The target is SecB, a protein-export chaperone from Clostridium, and the binder is a nanobody.

Target sequence: MSSTSIDKKIYSNLIDGLKIQNIYLNDLKLTNVNREIKGNSLSVKLDCKLDKIRNIKEKDGILEVFPNFSIQAFSDEDVLQVAFNIDIQFYIRYNIKNLADFEKIYIDTFINQNIPLNIWPYLREIISSLSTRIGFPALVIDPFTIKR

Starting nanobody: QVQLQESGGGLVQAGGSLRLSCAASGNISSIKHIGWYRQAPGKERELVASIKNDGGANYADSVKGRFTISRDNAKNTVYLQMNSLKPEDTAVYYCAALPRRPGPNTIVDGDLFQYWGQGTQVTVSS

Here is the predicted structure of the unmutated complex.
């Protein structure tokens, strides 16, 4: 949706004053590894919960978020069988210049569009490395696409 | 585009049988799996059976031995034969299709199956 509820210049100012201070892994679970599955090609269902927890320190320009990702891998040959589950939580600390000056809608837009973009390479690497560690082919998720 | 049209739902007594049909049209050469989901009131959809275009069939444990999925390639139609029906089988049944893709599919905040029919009600009375 082309939204007239945000000013693109104001959003650009938010991005221009943005720095990533930290990206850390906060929690990781790998479960339900299925040794009976046909292991030639996998599809992935990925559920994103991008901001269940946020901590905002306006005087310091700090935004902390804990995005969660729930991954289920399925065999393309038997889509009724889950190959494995991965649950991942990250911790991201951003510094945003003049954070207190932005209305909530700009912060929400940032969380829904830019946080996934920032975290996707880390998510991709972890899923691929765990897949190979447990004896499956490297599972490489598709690029994240921001709707314009 | 792929269109899916279900038929064959209805009311049946426990222990009875019913056959659902799913007619596929459009770009059907792009389809790898056709499957049947069901959704009971207040519950999430569940995949109960799927069939590949080469005829390989797979079933959820809850219906294994009672339901049979089959296909007629000449008619581009997939059938779900439901035998020994139980009141717990009462649900809206949806035909769904999973397209071929090179490499793994990544589905973000959505369903693994991408094309859906309108659903057909199956009611099993005790």
């Amino acid at each position: 949706m082309s939204s007239t509820s945000i000013d693109k210049k104001i959003y650009s100012n938010l991005i221009d004053g943005l720095k990533i201070q930290n990206i850390y892994l906060n929690d990781l679970k790998l479960t339900n590894v299925n040794r009976e599955i046909k292991g030639n090609s996998l599809s992935v269902k990925l559920d994103c919960k991008l901001d269940k927890i946020r901590n905002i320190k306006e005087k310091d320009g700090i935004l902390e978020v804990f995005p969660n990702f729930s991954i289920q891998a399925f065999s393309d040959e038997d889509v009724l069988q889950v190959a494995f589950n991965i649950d991942i939580q990250f911790y991201i600390r951003y510094n945003i210049k003049n954070l207190a000056d932005f209305e909530k809608i700009y912060i929400d837009t940032f969380i829904n569009q830019n946080i996934p973009l920032n975290i996707w390479p880390y998510l991709r690497e972890i899923i691929s490395s765990l897949s190979t560690r447990i004896g499956f082919p490297a599972l490489v998720i598709d690029p994240f696409t921001i709707k314009r | 585009q792929v269109q899916l049209q279900e038929s064959g739902g209805g009311l049946v007594q426990a222990g009875g049988s019913l056959r659902l049909s799913c007619a596929a049209s459009g770009n059907i050469s792009s389809i790898k799996h056709i499957g049947w989901y069901r959704q009971a009131p207040g519950k999430e959809r569940e995949l109960v059976a799927s069939i590949k275009n080469d005829g390989g069939a797979n079933y959820a444990d809850s219906v294994k031995g009672r339901f049979t999925i089959s296909r007629d390639n000449a008619k581009n139609t997939v059938y779900l034969q439901m035998n020994s029906l139980k009141p717990e089988d009462t649900a809206v049944y949806y035909c769904a299709a999973l397209p071929r893709r090179p490499g793994p599919n990544t589905i973000v905040d959505g369903d693994l199956f991408q094309y859906w029919g309108q659903g057909t009600q199956v009611t099993v009375s005790s």

The site centres on the target strand from Leu42 to Cys48 and a loop in which acidic Asp76, Glu77 and Asp78 precede hydrophobic Val79 and Leu80. Target Phe74, Trp120 and Ile141 add nonpolar surface. Residues are numbered sequentially along each chain, without an antibody numbering scheme. All structures and outcomes here are computed predictions, and real binding may differ.

The first design puts tyrosine in place of His33, a CDR1 residue that hydrogen-bonds to the backbone of target Asp76 and rests against Val79. The mutation appears detrimental to predicted binding. No reliable pose emerges, but the larger ring may fit poorly against the target loop.

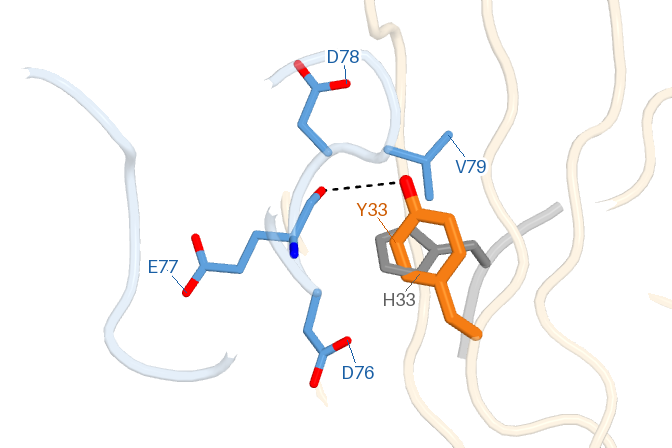
Tyrosine (orange) in place of His33 (gray), with target Asp76 through Val79 in blue. In every panel, a dashed line is a polar contact in that particular model; only those that persist from model to model count as bonds in the text.

The next design has asparagine in place of His33, methionine in place of Ser50 and leucine in place of Ile107. Ser50 in CDR2 grazes target Val79 and Leu80, while Ile107 in CDR3 pairs its backbone with target Val44 and Leu46. The variant shows greatly reduced predicted binding. Its placement is uncertain, and the three effects cannot be separated.

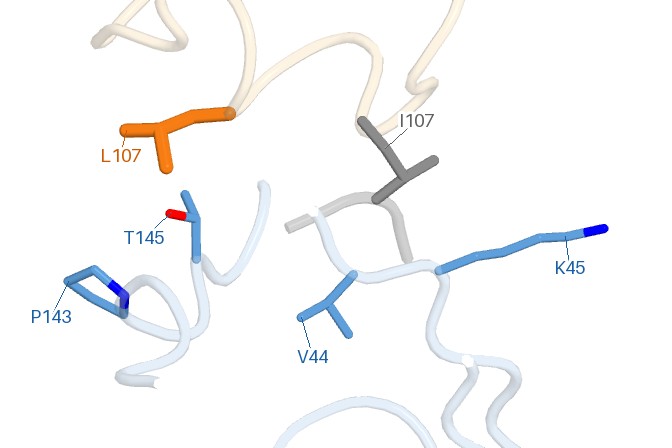
Leucine in place of Ile107, overlaid on the earlier pose near target Val44 and Lys45.

Three CDR3 mutations follow: glutamate in place of Leu98, glycine in place of Thr106 and valine in place of the strand-pairing Ile107. Leu98 brushes target Val79, while Thr106 lies against target Ile141 and Asp142 and hydrogen-bonds to the latter's backbone. The predicted binding outlook is strongly negative. There is no dependable pose, though a charge beside nonpolar surface or a loop loosened by glycine could contribute.

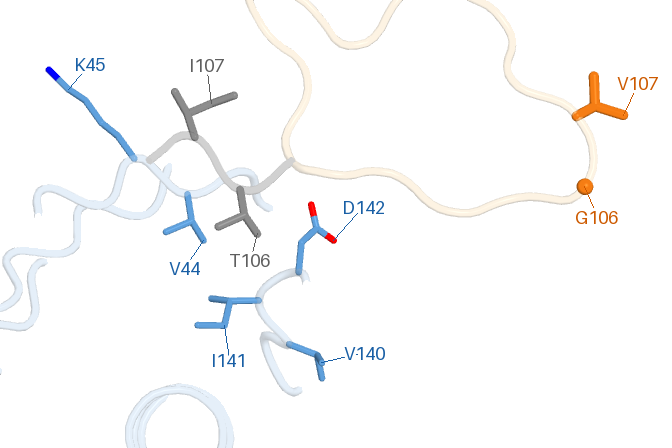
Valine in place of Ile107 and glycine in place of Thr106, overlaid on the earlier pose near target Val44, Ile141 and Asp142.

Isoleucine goes in place of Lys32, a CDR1 residue lying against target Asp76. Under this mutation, the interface is expected to weaken. The new contacts are unresolved, but a positive charge plausibly suits the acidic loop better than a hydrocarbon does.

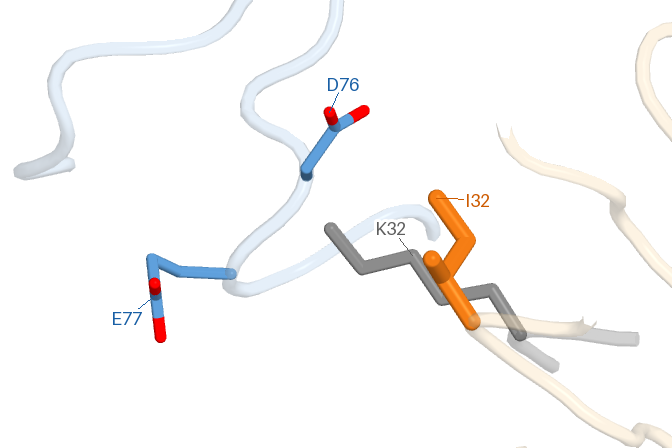
Isoleucine in place of Lys32, beside target Asp76 and Glu77.

Proline in place of Ile107 alters the backbone that pairs with target Val44 and Leu46. This leaves the nanobody a weaker binder in the prediction, without a trustworthy pose. Proline has no amide hydrogen to donate, so it probably interrupts the pairing.

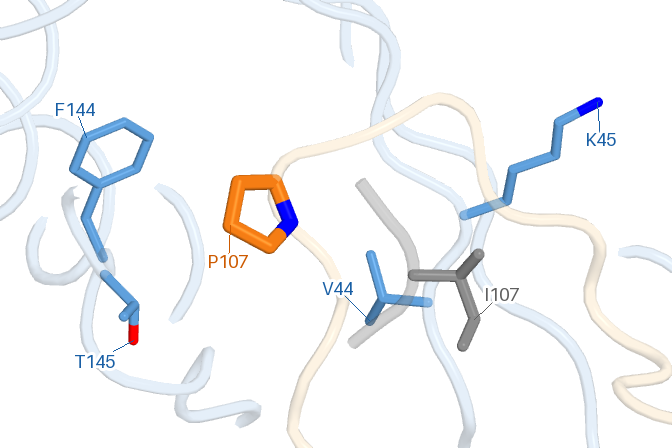
Proline in place of Ile107, overlaid on the earlier pose near target Val44 and Lys45.

Next comes valine in place of Thr106, which contacts target Ile141 and Asp142. The mutation seems to help predicted binding, and this becomes the best design so far. Val106 gives up the hydrogen bond to target Asp142 and settles against Val44, while binder Asn105 gains contact with target Ser43. Exchanging a hydroxyl for a methyl keeps the branched shape and likely suits the nonpolar surroundings.

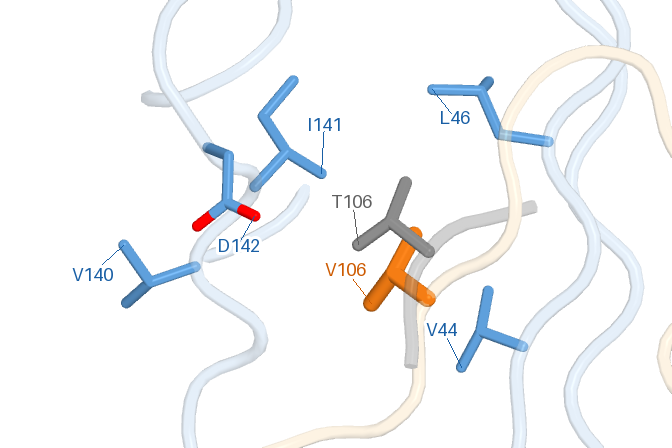
Valine in place of Thr106, among target Val44, Leu46 and Val140 through Asp142.

With Val106 carried forward, asparagine goes in place of Lys52, the CDR2 residue that forms a salt bridge with target Glu77. The mutation appears highly detrimental to predicted binding. No clear pose results, but the likely cause is that short, neutral asparagine cannot maintain the charge pair.

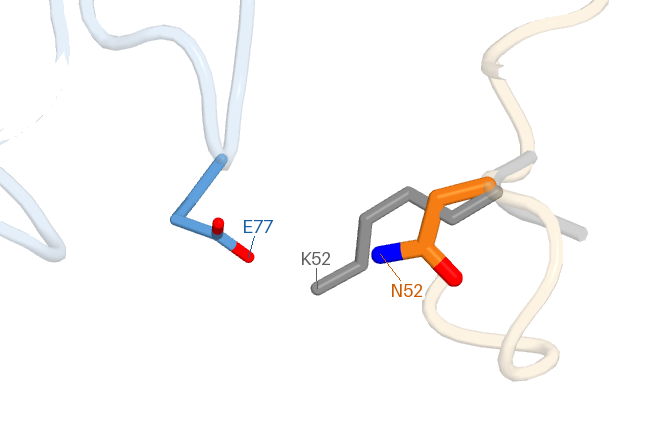
Asparagine in place of Lys52, overlaid on the earlier pose beside target Glu77.

Another design combines asparagine in place of Lys52 with tyrosines in place of Pro104 and Leu112 in CDR3. Pro104 skims target Leu139 and Val140, and Leu112 lies across target Ser43, Val44, Lys45 and Phe74. The variant shows sharply reduced predicted binding and cannot be placed reliably. Losing Lys52 is costly enough alone that little can be concluded about the tyrosines.

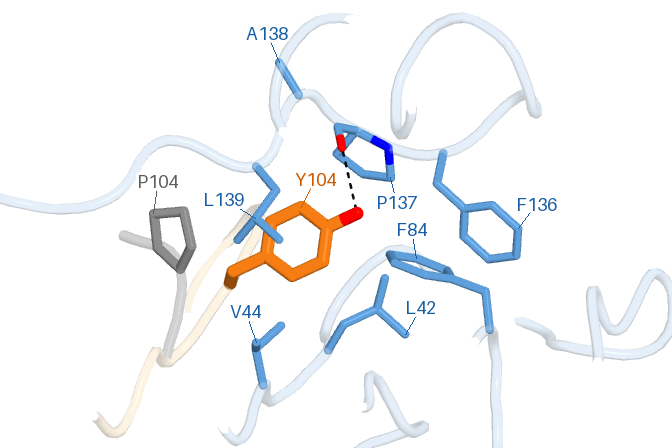
Tyrosine in place of Pro104, near target Leu42, Val44, Phe84 and Phe136 through Leu139.

Alanine in place of Val108 shortens the CDR3 side chain that meets target Trp120. The predicted binding outlook is negative. Ala108 only grazes target Leu46, binder Asn105 loses its contacts with target Ser43 and Val44, and binder Val106 also leaves Val44. Valine's bulk may anchor this whole stretch.

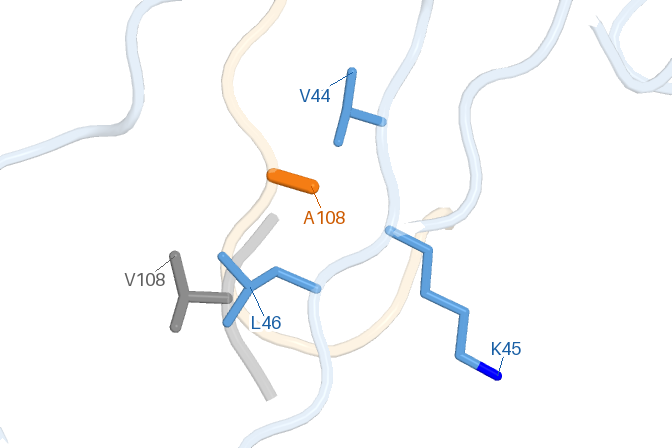
Alanine in place of Val108 near target Val44 through Leu46, with the old binder overlaid on the new pose.

Methionine goes in place of Leu98, which makes only glancing contact with target Ser43 and Val79. This leaves the nanobody a stronger predicted binder, and the mutation is kept. Met98 rests against target Val79, and binder Asp111 gains a salt bridge with target Lys45. The longer, flexible side chain probably reaches surface that leucine only approaches.

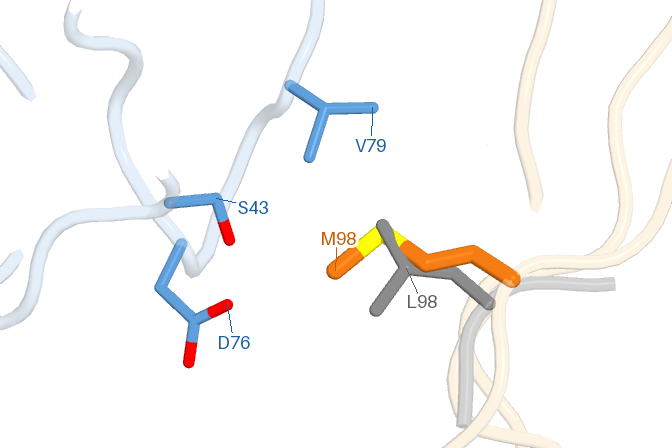
Methionine in place of Leu98, near target Ser43, Asp76 and Val79.

The next design adds serine in place of Gly56 in CDR2, with arginine in place of Gly103 and valine in place of Ile107 in CDR3. Neither glycine contacts the target consistently, while Ile107 pairs with its strand. The combination seems to help predicted binding and becomes the best design so far. Arg103 hydrogen-bonds to target Ser41 and forms a salt bridge with Asp76. Val107 preserves the pairing, Ser56 finds no lasting partner, and Leu112 loses contact with target Lys45. Arginine's new interactions are a plausible explanation, though no design isolates them.

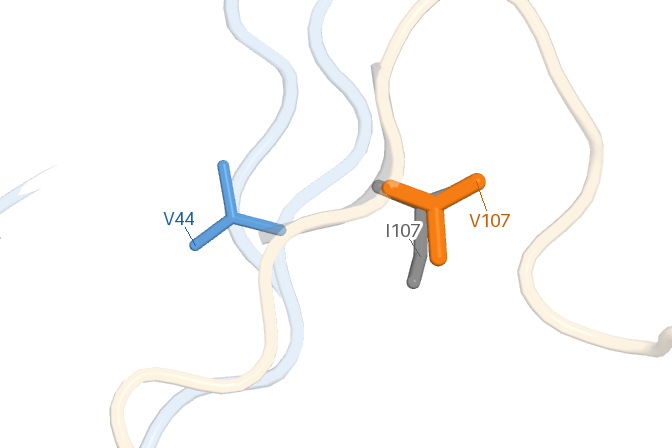
Valine in place of Ile107, beside target Val44.

On this background come phenylalanine in place of Ser29, threonine in place of Val106 and proline in place of Asp109. Ser29 in CDR1 has no regular target contact, and Val106 touches target Val44 and Ile141. Asp109 in CDR3 hydrogen-bonds to the backbones of target Leu46 and Cys48, close to the like charge of Asp47. Under these mutations, the interface is expected to weaken. Phe29 stays unengaged, and Thr106 and Pro109 make only faint contacts. Binder Arg103 trades target Ser41 for Asp142, while binder Asn105 moves from target Ser43 to Leu42 and Pro137. Lost hydrogen bonds and packing may outweigh any relief of charge repulsion.

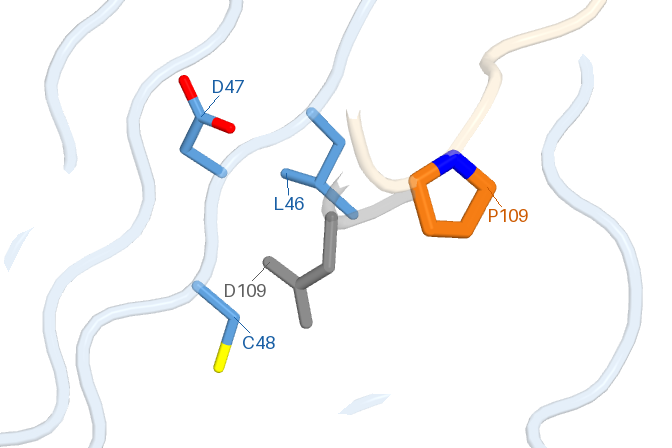
Proline in place of Asp109, beside target Leu46, Asp47 and Cys48.

Arginine goes in place of Tyr59, isoleucine in place of Asn105 and tryptophan in place of Leu112. Tyr59 in CDR2 brushes target Leu80, Asn105 hydrogen-bonds to target Ser43 and the Val44 backbone, and Leu112 meets target Ser43 and Phe74. Together they appear highly detrimental to predicted binding. Arg59 remains peripheral, Ile105 keeps only the backbone bond, and Trp112 spreads onto target Lys45 and Val79. Binder Met98 loses target Val79, Arg103 its bond to target Ser41, and Asp109 its packing against target Cys48. Crowding by tryptophan and the loss of asparagine's amide may both contribute.

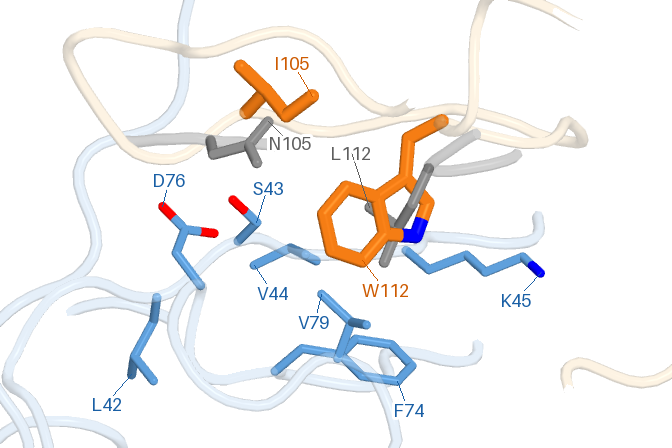
Tryptophan in place of Leu112 and isoleucine in place of Asn105, near target Leu42 through Lys45, Phe74 and Val79.

Tyrosine in place of Val108 enlarges a side chain now touching target Leu46 and Trp120. The variant shows reduced predicted binding. Tyr108 makes the backbone bonds to target Val44 and Leu46 previously seen for binder Val107, and binder Asn105 shifts from target Ser43 to Leu42. This suggests that CDR3 slips by one residue, perhaps because the ring cannot fit where valine sits.

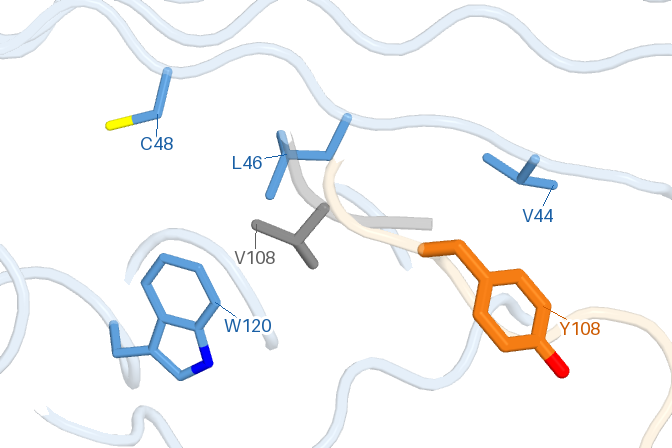
Tyrosine in place of Val108, near target Val44, Leu46, Cys48 and Trp120.

Tryptophan goes in place of Val107, whose backbone pairs with target Val44 and Leu46. This leaves the nanobody a much weaker predicted binder. Trp107 merely skims those residues, and binder Arg103 and Asn105 lose their bonds to target Ser41 and Ser43. The bulky indole probably disturbs the alignment of the strands.

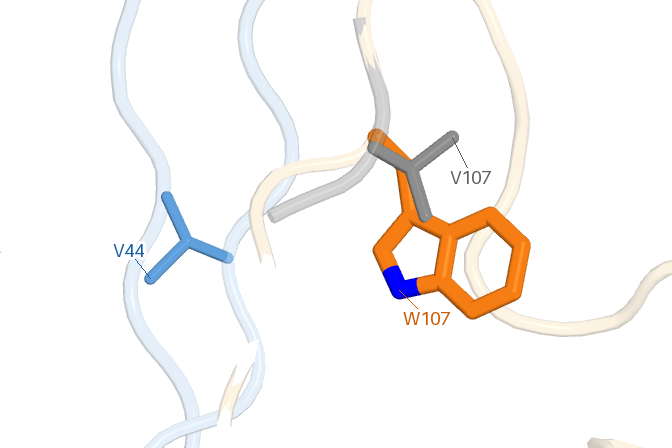
Tryptophan in place of Val107, beside target Val44.

Methionine in place of Val107 changes the same strand-pairing residue. It seems to hurt predicted binding greatly. The backbone bonds to target Val44 and Leu46 survive, so the contacts do not explain the result. Possibly the beta-branching of valine and isoleucine helps hold an extended backbone.

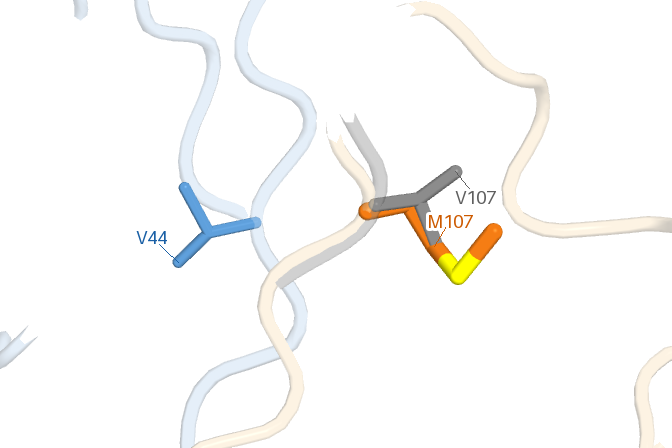
Methionine in place of Val107, beside target Val44.

Another design has arginine in place of Lys32, threonine in place of Val108 and methionine in place of Phe113. Lys32 now forms salt bridges with target Asp76 and Glu77, Val108 meets target Leu46 and Trp120, and Phe113 in CDR3 covers target Val79. The predicted binding outlook is strongly negative. Arg32 keeps both salt bridges, but Met113 has no stable contact, and Thr108 pairs with target Val44 and Leu46 as tyrosine does. A slipped strand and lost hydrophobic packing are plausible causes, though their shares are unknown.

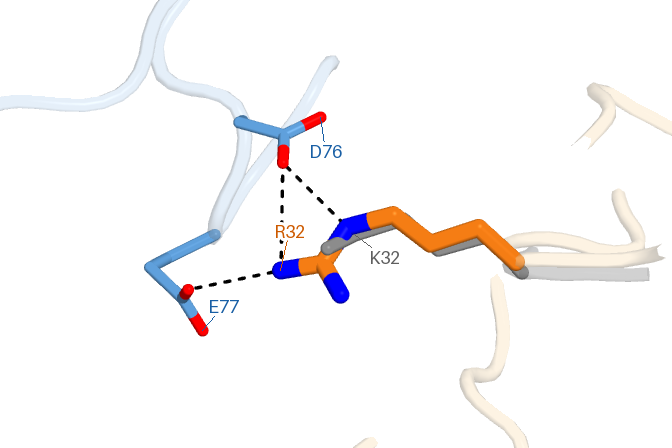
Arginine in place of Lys32, beside target Asp76 and Glu77.

The best design overall carries Ser56, Met98, Arg103, Val106 and Val107. It is predicted to bind far better than the starting nanobody, with moderate confidence in the modelled interface.

Final nanobody: QVQLQESGGGLVQAGGSLRLSCAASGNISSIKHIGWYRQAPGKERELVASIKNDGSANYADSVKGRFTISRDNAKNTVYLQMNSLKPEDTAVYYCAAMPRRPRPNVVVDGDLFQYWGQGTQVTVSS

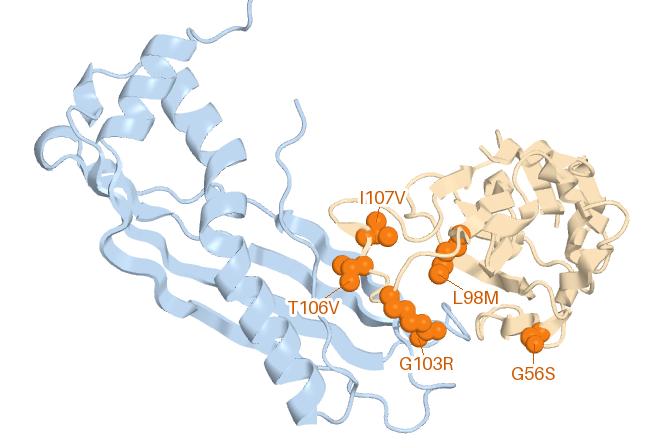
The final complex, with the target pale blue, the binder pale orange and the mutated side chains as orange spheres.

The predictions favor a binder whose CDR3 pairs with the target strand at Val44 through Cys48, using positions 105, 107 and 109. The preferred side chains are a polar asparagine at 105, compact nonpolar valines at 106 and 108, and beta-branched valine or isoleucine at 107. Around this strand, they favor positive residues at binder positions 32, 52 and probably 103 facing target Asp76 and Glu77, with binder His33, Met98 and Phe113 gathered around target Val79. They argue against proline in the paired stretch, long or bulky side chains at 107, shrinking or enlarging Val108, tyrosine at 33, and removing the positive charges that face the acidic loop.